Mutating a helical minibinder against a FliN-like protein

The target was a bacterial protein containing a FliN-like C-terminal domain, named for a component of the flagellar motor switch. Its site was mostly helical, a hydrophobic surface bordered by charged side chains.

Target sequence: MTSREDVARAMAFFESCEDISLLHELIGEVAPRARRLIANLLSGGNEDAIPPPASIRSARAAASRDEAIRTLRQVDDFALLQVLARCIGQRIEAIEIAASADFPEGVRVTVPGPAGRVSGAVEATGTVLCVRLDNGETWEGPPSSARLETAP

Starting binder, 80 residues: SVKDLLREALRDFDEAEALIKRQGNPQAGYEVELLLLDALVVVKTSGDEEEAARALRDFIEAMKRELPILRERERERRAR

Predicted complex (target, then binder):
Amino acid sequence: MTSREDVARAMAFFESCEDISLLHELIGEVAPRARRLIANLLSGGNEDAIPPPASIRSARAAASRDEAIRTLRQVDDFALLQVLARCIGQRIEAIEIAASADFPEGVRVTVPGPAGRVSGAVEATGTVLCVRLDNGETWEGPPSSARLETAP
Amino acid sequence: SVKDLLREALRDFDEAEALIKRQGNPQAGYEVELLLLDALVVVKTSGDEEEAARALRDFIEAMKRELPILRERERERRAR
Repeated sequence: MTSREDVARAMAFFESCEDISLLHELIGEVAPRARRLIANLLSGGNEDAIPPPASIRSARAAASRDEAIRTLRQVDDFALLQVLARCIGQRIEAIEIAASADFPEGVRVTVPGPAGRVSGAVEATGTVLCVRLDNGETWEGPPSSARLETAP
Repeated sequence: SVKDLLREALRDFDEAEALIKRQGNPQAGYEVELLLLDALVVVKTSGDEEEAARALRDFIEAMKRELPILRERERERRAR
């Protein structure tokens, strides 16, 4: 059982987390859990009312990385899952907004491709970066995945 | 009914997630996931069928705006 204090400590970890790859991985785990909730509701599973998400403040002392990950993965209270997912999403957005400043329109970048990094020029900047690749294709993805083509 | 709306919401969500994954855009992916999660919290916590239905309709309406954009991006990607 995941407590509100466990959630508050995990929030403190996620709010300052700099590992953008971890954050994307964890937020992506929400989809299968949401699907399971839909399946349960369709089957007529337990419909007991759960209180709406209360405002939960992050704790002064952060959970460790492993504790925060465990808390997210173990939470089965849907309202608490929503609190953590929003916290992670807000952190991702903050990081990606900051990262986007390096990539104005026209800048040459490399981005991940199936066979390694590929080059292109930025067509649009934001929390989603749009890049016209040299092969004529368009790449869309997080600015944190891009690197300046001539970065030091 | 709520069950019919859940089925529709799931179909829209699955299509959107598949398109986003093919397009390599995880930022858009988590936004769709959070929208669905918001609706499901209301469905799970509400004792009122009309409130639950409204939350699911709101998600489906949001997907009516997002899916055409994702489909157009996929057509452009495949036309190359």

The binder's first helix lay along target R35, I38 and L42, while its second ran from target I27 past R86 to F78. All structures were computed, and effects on binding were judged from a model's assessment of the interface rather than measured. Each round mutated the best design so far, called the parent.

Round 1 made P26I, at the beginning of the binder's second helix, and predicted binding was reduced. The proline had no stable target contact, yet the variant could not be placed reliably. Proline often suits a helix's first turn, but the contacts offered no explanation.

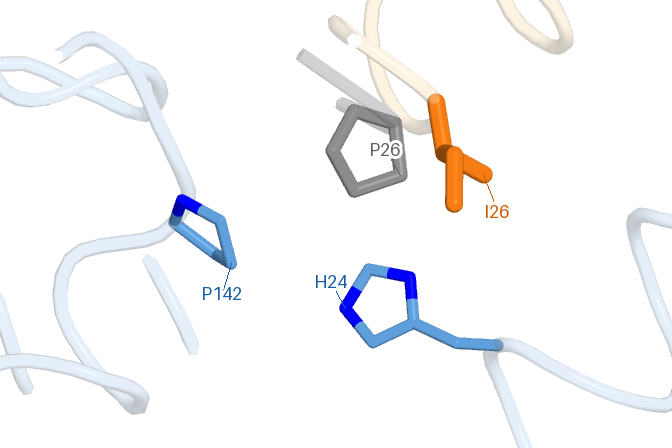
P26I near target H24 and P142, with the old side chain gray, the new one orange and target residues blue. Here and below, any dashes link polar atoms that lie close in one sampled model; the text counts only contacts that most of the models share.

Round 2 combined Q27N+L40Y in the second helix, and was predicted to be damaging. Binder Q27 had touched target V128, and L40 had nestled among target A34, L37, I38 and F78. No dependable complex emerged. Tyrosine may have crowded that hydrophobic pocket, although the two mutations were not separated.

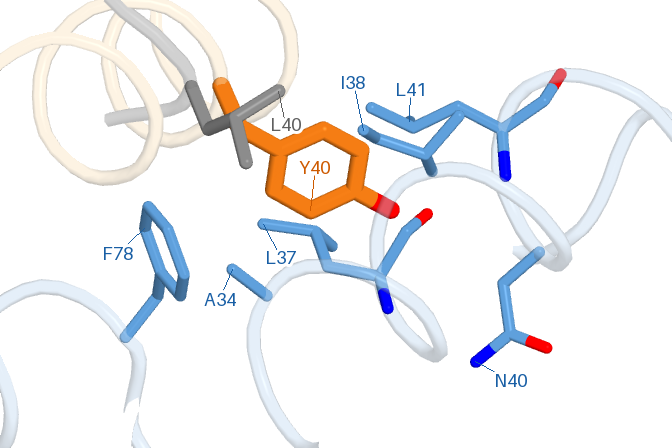
L40Y overlaid on the earlier pose, among target A34, L37, I38 and F78.

In round 3, K44Y lowered predicted affinity. The lysine, toward the far end of the second helix, had rested against target I50. With tyrosine the binding mode became uncertain, perhaps because a rigid ring fitted poorly where a flexible chain had been.

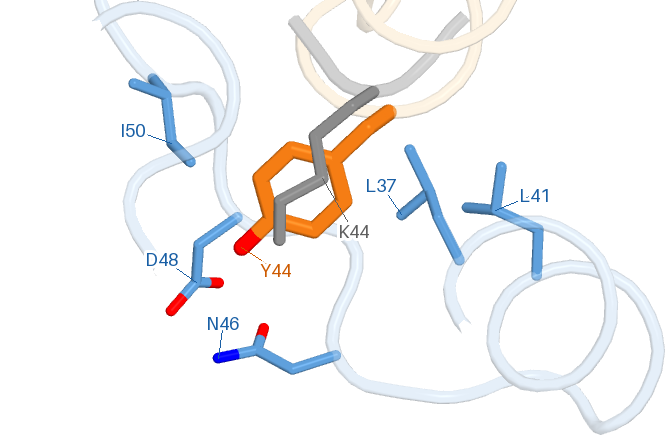
K44Y overlaid on the earlier pose, near target L41, N46 and I50.

N25K, in round 4, was predicted to be tolerated. This binder loop position had only grazed target V128, E140 and G141, and lysine formed a salt bridge to E140. Binder K44 also reached target F78, but K3 lost target L42 and L6 lost target I38. Gains and losses may have cancelled, and the starting design remained the parent.

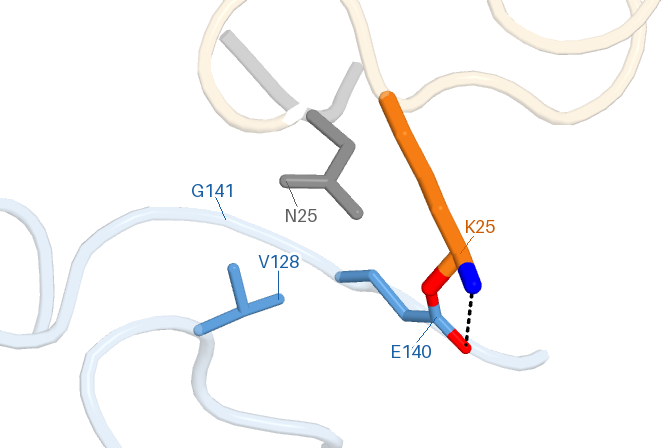
N25K beside target V128, E140 and G141.

Round 5 paired K3E+D38E, and predicted binding fell. In the parent, first-helix K3 had hydrogen-bonded to the backbone of target L42, while second-helix D38 had engaged target Q82 and R86. The variant's placement was unreliable. Glutamate cannot donate lysine's hydrogen bond and might overshoot aspartate's partners, so either change could have been responsible.

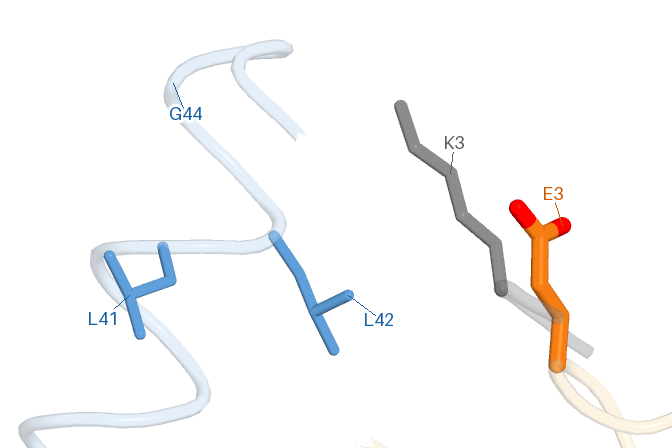
K3E near target L41, L42 and G44.

Round 6 introduced L37E, which was predicted to be damaging. This leucine, midway along the second helix, had lain against target V30, F78 and Q82. The model found no convincing arrangement with glutamate, plausibly because burying a charge on that largely nonpolar surface was costly.

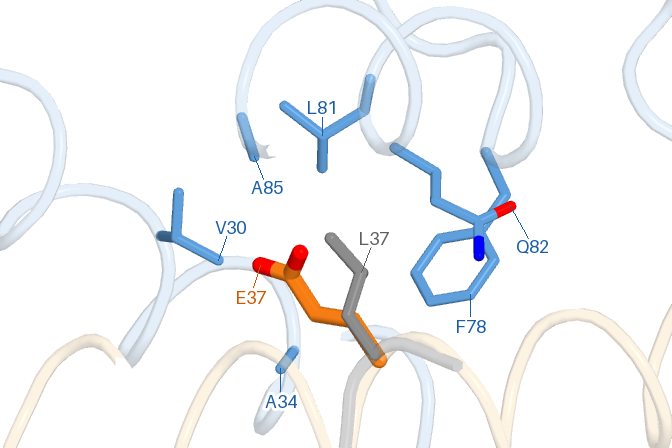
L37E overlaid on the earlier pose, among target V30, F78, L81 and Q82.

With K3Y in round 7, predicted affinity was lower. The variant could not be docked with any certainty, leaving no new contacts to interpret. Lysine had both leaned on target L42 and bonded to its backbone, a combination that a stiff aromatic side chain may not have reproduced.

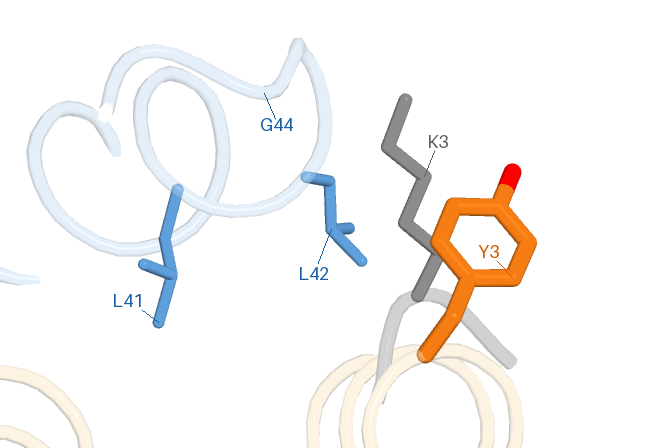
K3Y near target L41, L42 and G44.

Round 8 made K44E, and predicted binding was greatly improved. Like lysine, glutamate touched target I50, but it added a main-chain hydrogen bond there, contacted target D77 and F78, and hydrogen-bonded to the backbone of F78 and A79. Backbone amides at the start of a helix are good partners for a carboxylate. That probably outweighed the nearby negative charge of D77 and the loss of contacts from binder L6 to target I38 and binder L40 to target L37. This variant became the parent.

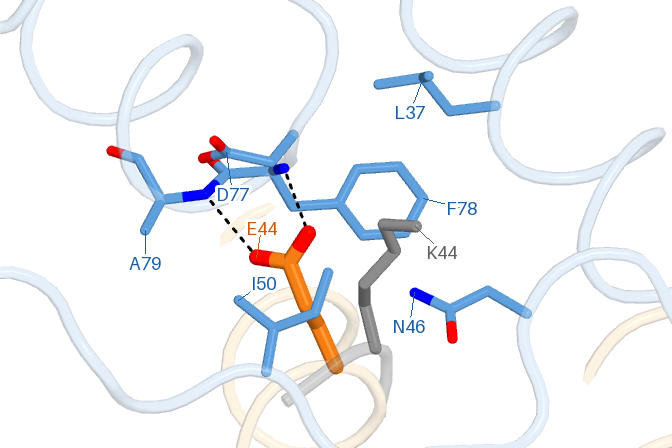
K44E among target I50, D77, F78 and A79.

Round 9 tested L40Y alone, and predicted affinity was much lower. The leucine had sat against target I38 and F78, and the tyrosine variant yielded no trustworthy complex. This isolated a mutation from round 2 and suggested that the pocket was ill suited to a larger ring with a polar tip.

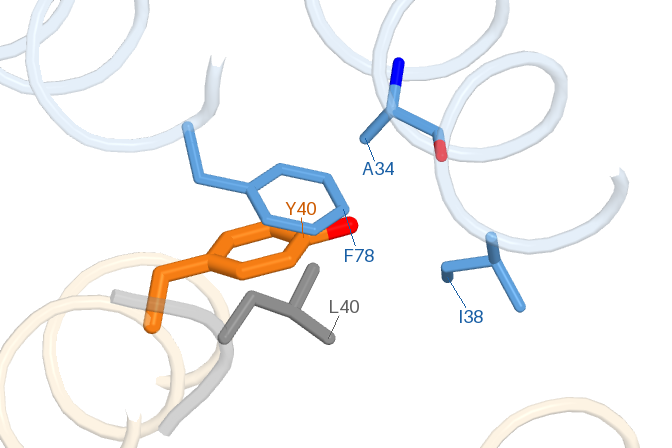
L40Y overlaid on the earlier pose, beside target A34, I38 and F78.

Y30I+T45G, both in the second helix, was predicted to be advantageous in round 10. Isoleucine kept the tyrosine's contacts with target I27 and I92 but gave up those with G89, including a backbone hydrogen bond. Glycine lost the threonine's contact with target P52. A compact aliphatic group may have suited the two target isoleucines, but the contacts did not explain the gain, and neither mutation could be credited alone. Both were carried forward.

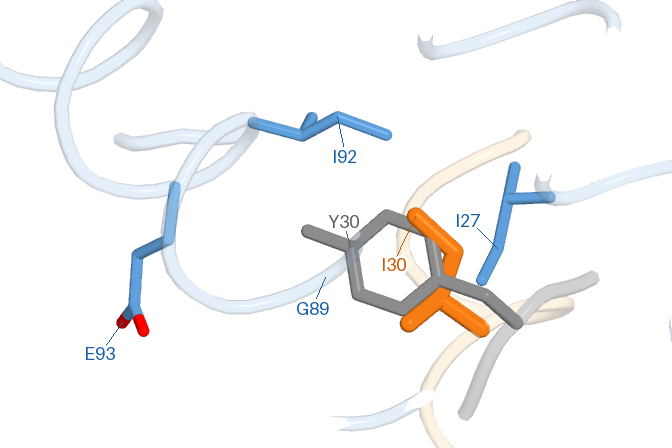
Y30I near target I27, G89 and I92.

Round 11 brought V41D+E44V, and predicted binding was sharply reduced. The binder shifted on the target. Its residue 41 left target F78 and Q82 for a salt bridge with R86, while V44 still touched target F78 but lacked the backbone hydrogen bonds. The first helix gained contact with target R35 and lost some with L41 and L42. Removing either the nonpolar contact or the polar anchor could have caused the slide.

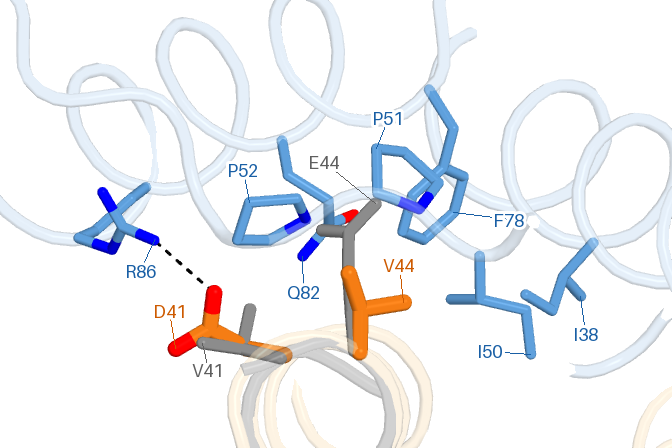
V41D+E44V with the old binder overlaid on the new pose, near target I50, F78, Q82 and R86.

In round 12, E33L raised predicted affinity. Both side chains, in the second helix, lay against target V30 and A31, but leucine presumably matched these nonpolar residues without the cost of stripping water from a charge. Elsewhere, binder E17 gained a salt bridge to target R35, and binder I30 reached target G89. The mutation was kept.

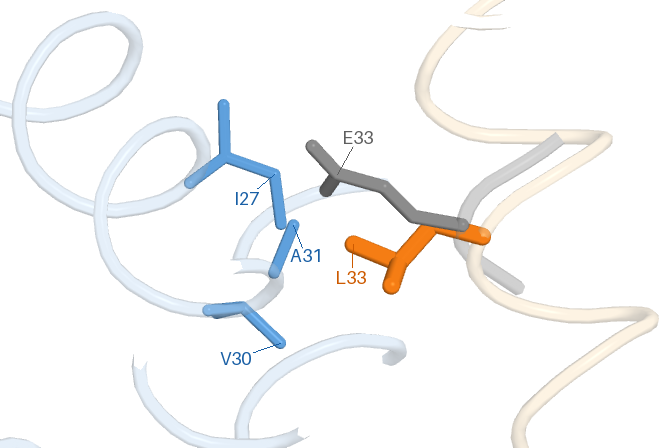
E33L beside target I27, V30 and A31.

Round 13 changed the neighboring position with L34F, leaving predicted binding essentially unchanged. Phenylalanine covered target A85 and R86 as leucine had, while binder I30 slipped from target G89. There seemed to be room for a ring but no reward for it, so the parent retained leucine.

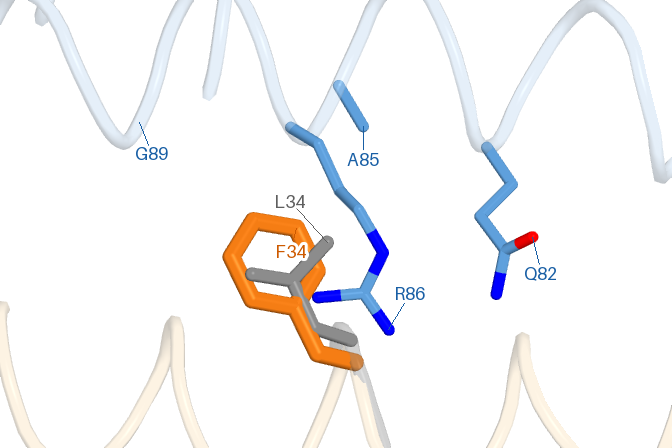
L34F near target Q82, A85, R86 and G89.

Round 14 put L40Y into the current parent, where it was predicted to be severely damaging. This time tyrosine was modelled against target I38 and F78, the same partners as leucine. Binder L33 gained target I27, but binder L37 lost target L81. The extra bulk may have disturbed neighboring packing, though such modest contact changes hardly accounted for the size of the effect.

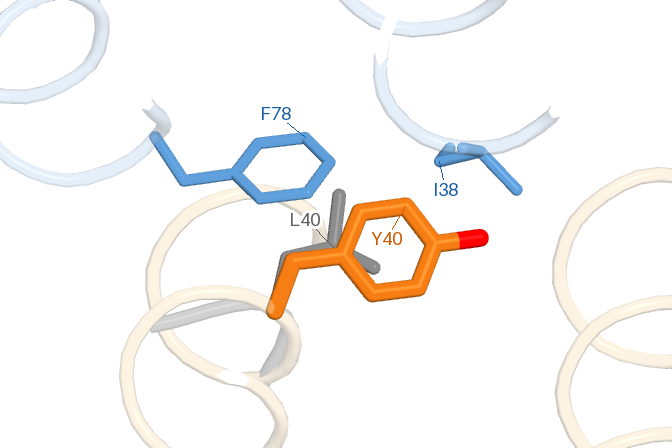
L40Y with target I38 and F78.

E44Q, in round 15, was predicted to be tolerated. Glutamine kept the hydrogen bond to the backbone of target F78, lost the one to A79, and replaced the like-charge approach to D77 with a hydrogen bond. Binder Q27 also lost touch with target T127. The even trade implied that hydrogen bonding at position 44 mattered more than charge. The parent kept glutamate.

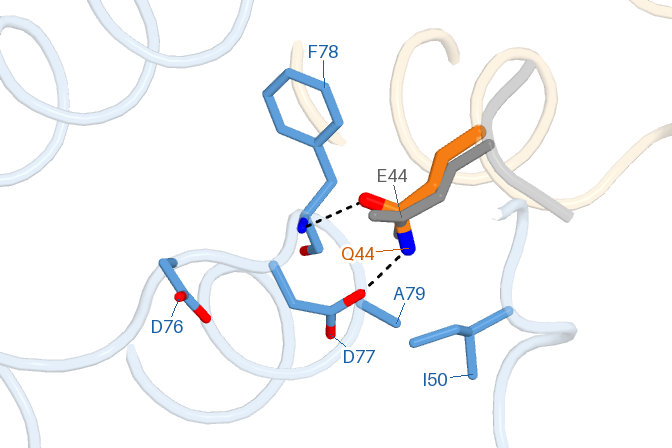
E44Q near target D77, F78 and A79.

Round 16 combined D14N+L34H, and predicted affinity stayed about level. On the first helix, asparagine exchanged a salt bridge to target R35 for a hydrogen bond, perhaps affordable because binder E17 also paired with that arginine. Histidine occupied leucine's place against target A85 and R86, again suggesting a permissive position. Neither mutation was retained.

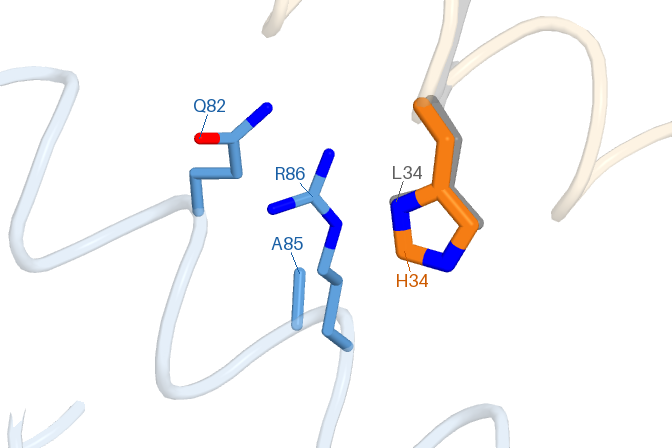
L34H near target Q82, A85 and R86.

For R7S+L37E in round 17, predicted binding was greatly reduced. Binder R7 had leaned on target L42, and binder L37 on target L81 and Q82, and the variant had no well-defined placement. Given round 6, a buried glutamate was the likely problem, although shortening residue 7 may have contributed.

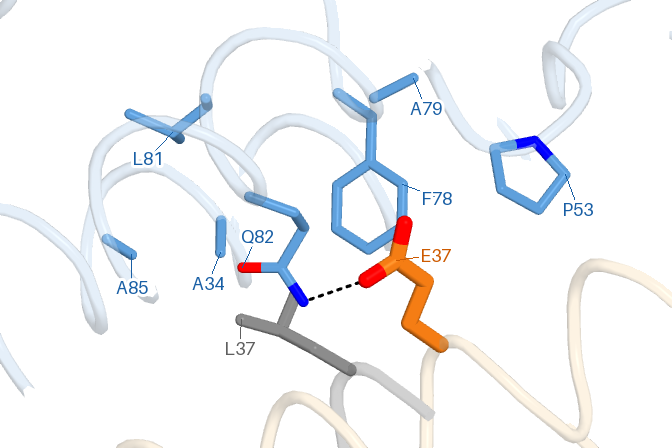
L37E among target F78, L81, Q82 and A85.

Round 18 made Q27R+A52K, and predicted binding improved. Arginine hydrogen-bonded to target T127, which glutamine had merely touched, while position 52 in the third helix had no persistent target contact before or after. Binder L33 gained target I27, but I30 lost target G89 and I92, and K3 lost its hydrogen bond to target L42. The longer polar side chain at 27 may have helped, although an indirect effect of K52 could not be excluded. Both entered the parent.

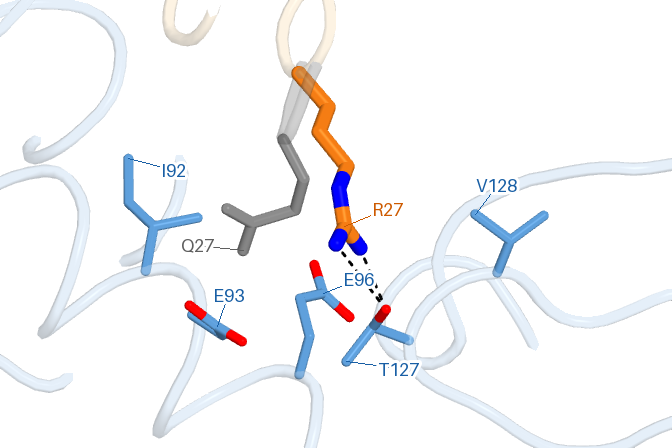
Q27R near target E93, E96, T127 and V128.

Round 19 paired E17D+E44F, and predicted affinity was far lower. Aspartate preserved the first helix's salt bridge to target R35. Phenylalanine lay against target L37, L41 and F78 but could not hydrogen-bond to the backbone of F78 and A79, and contacts were rearranged around binder I30, L33 and L37. Loss of that polar anchor was the likelier cause, consistent with the other variants at position 44, though E44F was not tested alone.

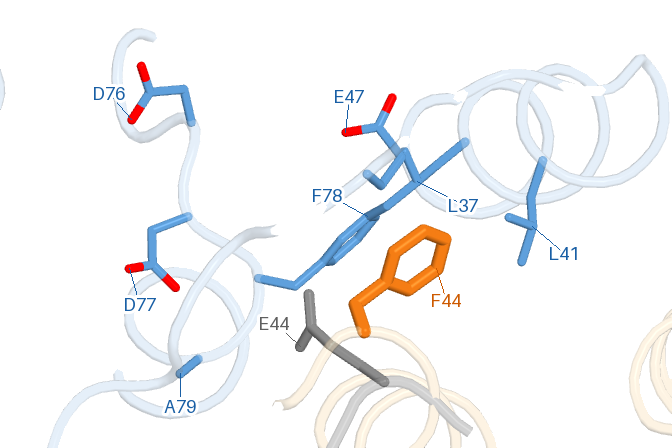
E44F among target L37, L41, F78 and A79.

The best design was therefore the one from round 18, carrying Q27R+Y30I+E33L+K44E+T45G+A52K. Its predicted binding was much improved over the start, and its interface was modelled with confidence.

Final sequence: SVKDLLREALRDFDEAEALIKRQGNPRAGIEVLLLLLDALVVVEGSGDEEEKARALRDFIEAMKRELPILRERERERRAR

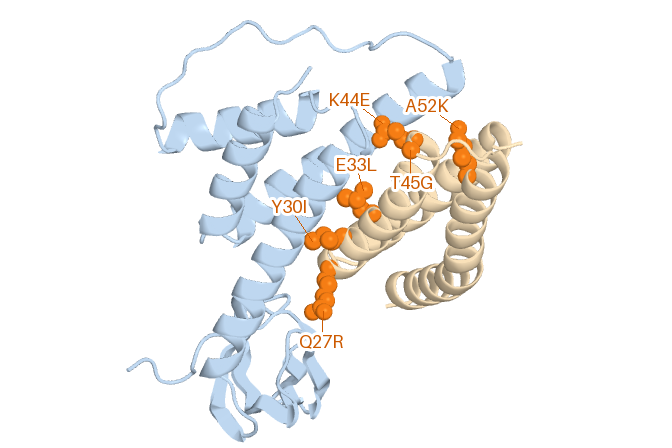
The final complex, with the target pale blue, the binder pale orange and side chains that differ from the start as orange spheres.

The predictions favored a hydrophobic stripe along the binder's second helix: I30 and L33 against target I27, V30 and A31, L37 against target L81 and Q82, and L40 and V41 around target F78. The first helix extended this surface, with K3, L6, R7 and L10 covering target I38, L41 and L42. Polar groups belonged around the edges, above all glutamate or glutamine at binder position 44 to hydrogen-bond to the target backbone near F78. Binder D38 met target Q82 and R86, D14 and E17 met target R35, and R27 reached target T127, although their separate contributions were not established. Binder position 34 accepted leucine, phenylalanine or histidine.

The predictions argued against glutamate at binder position 37, tyrosine at 3, 40 or 44, and isoleucine in place of P26. On the weaker evidence of paired mutations, they also disfavored aspartate at 41 and valine or phenylalanine at 44. What the target appeared to want was aliphatic side chains over its nonpolar center and a hydrogen-bond acceptor at the start of its F78 helix.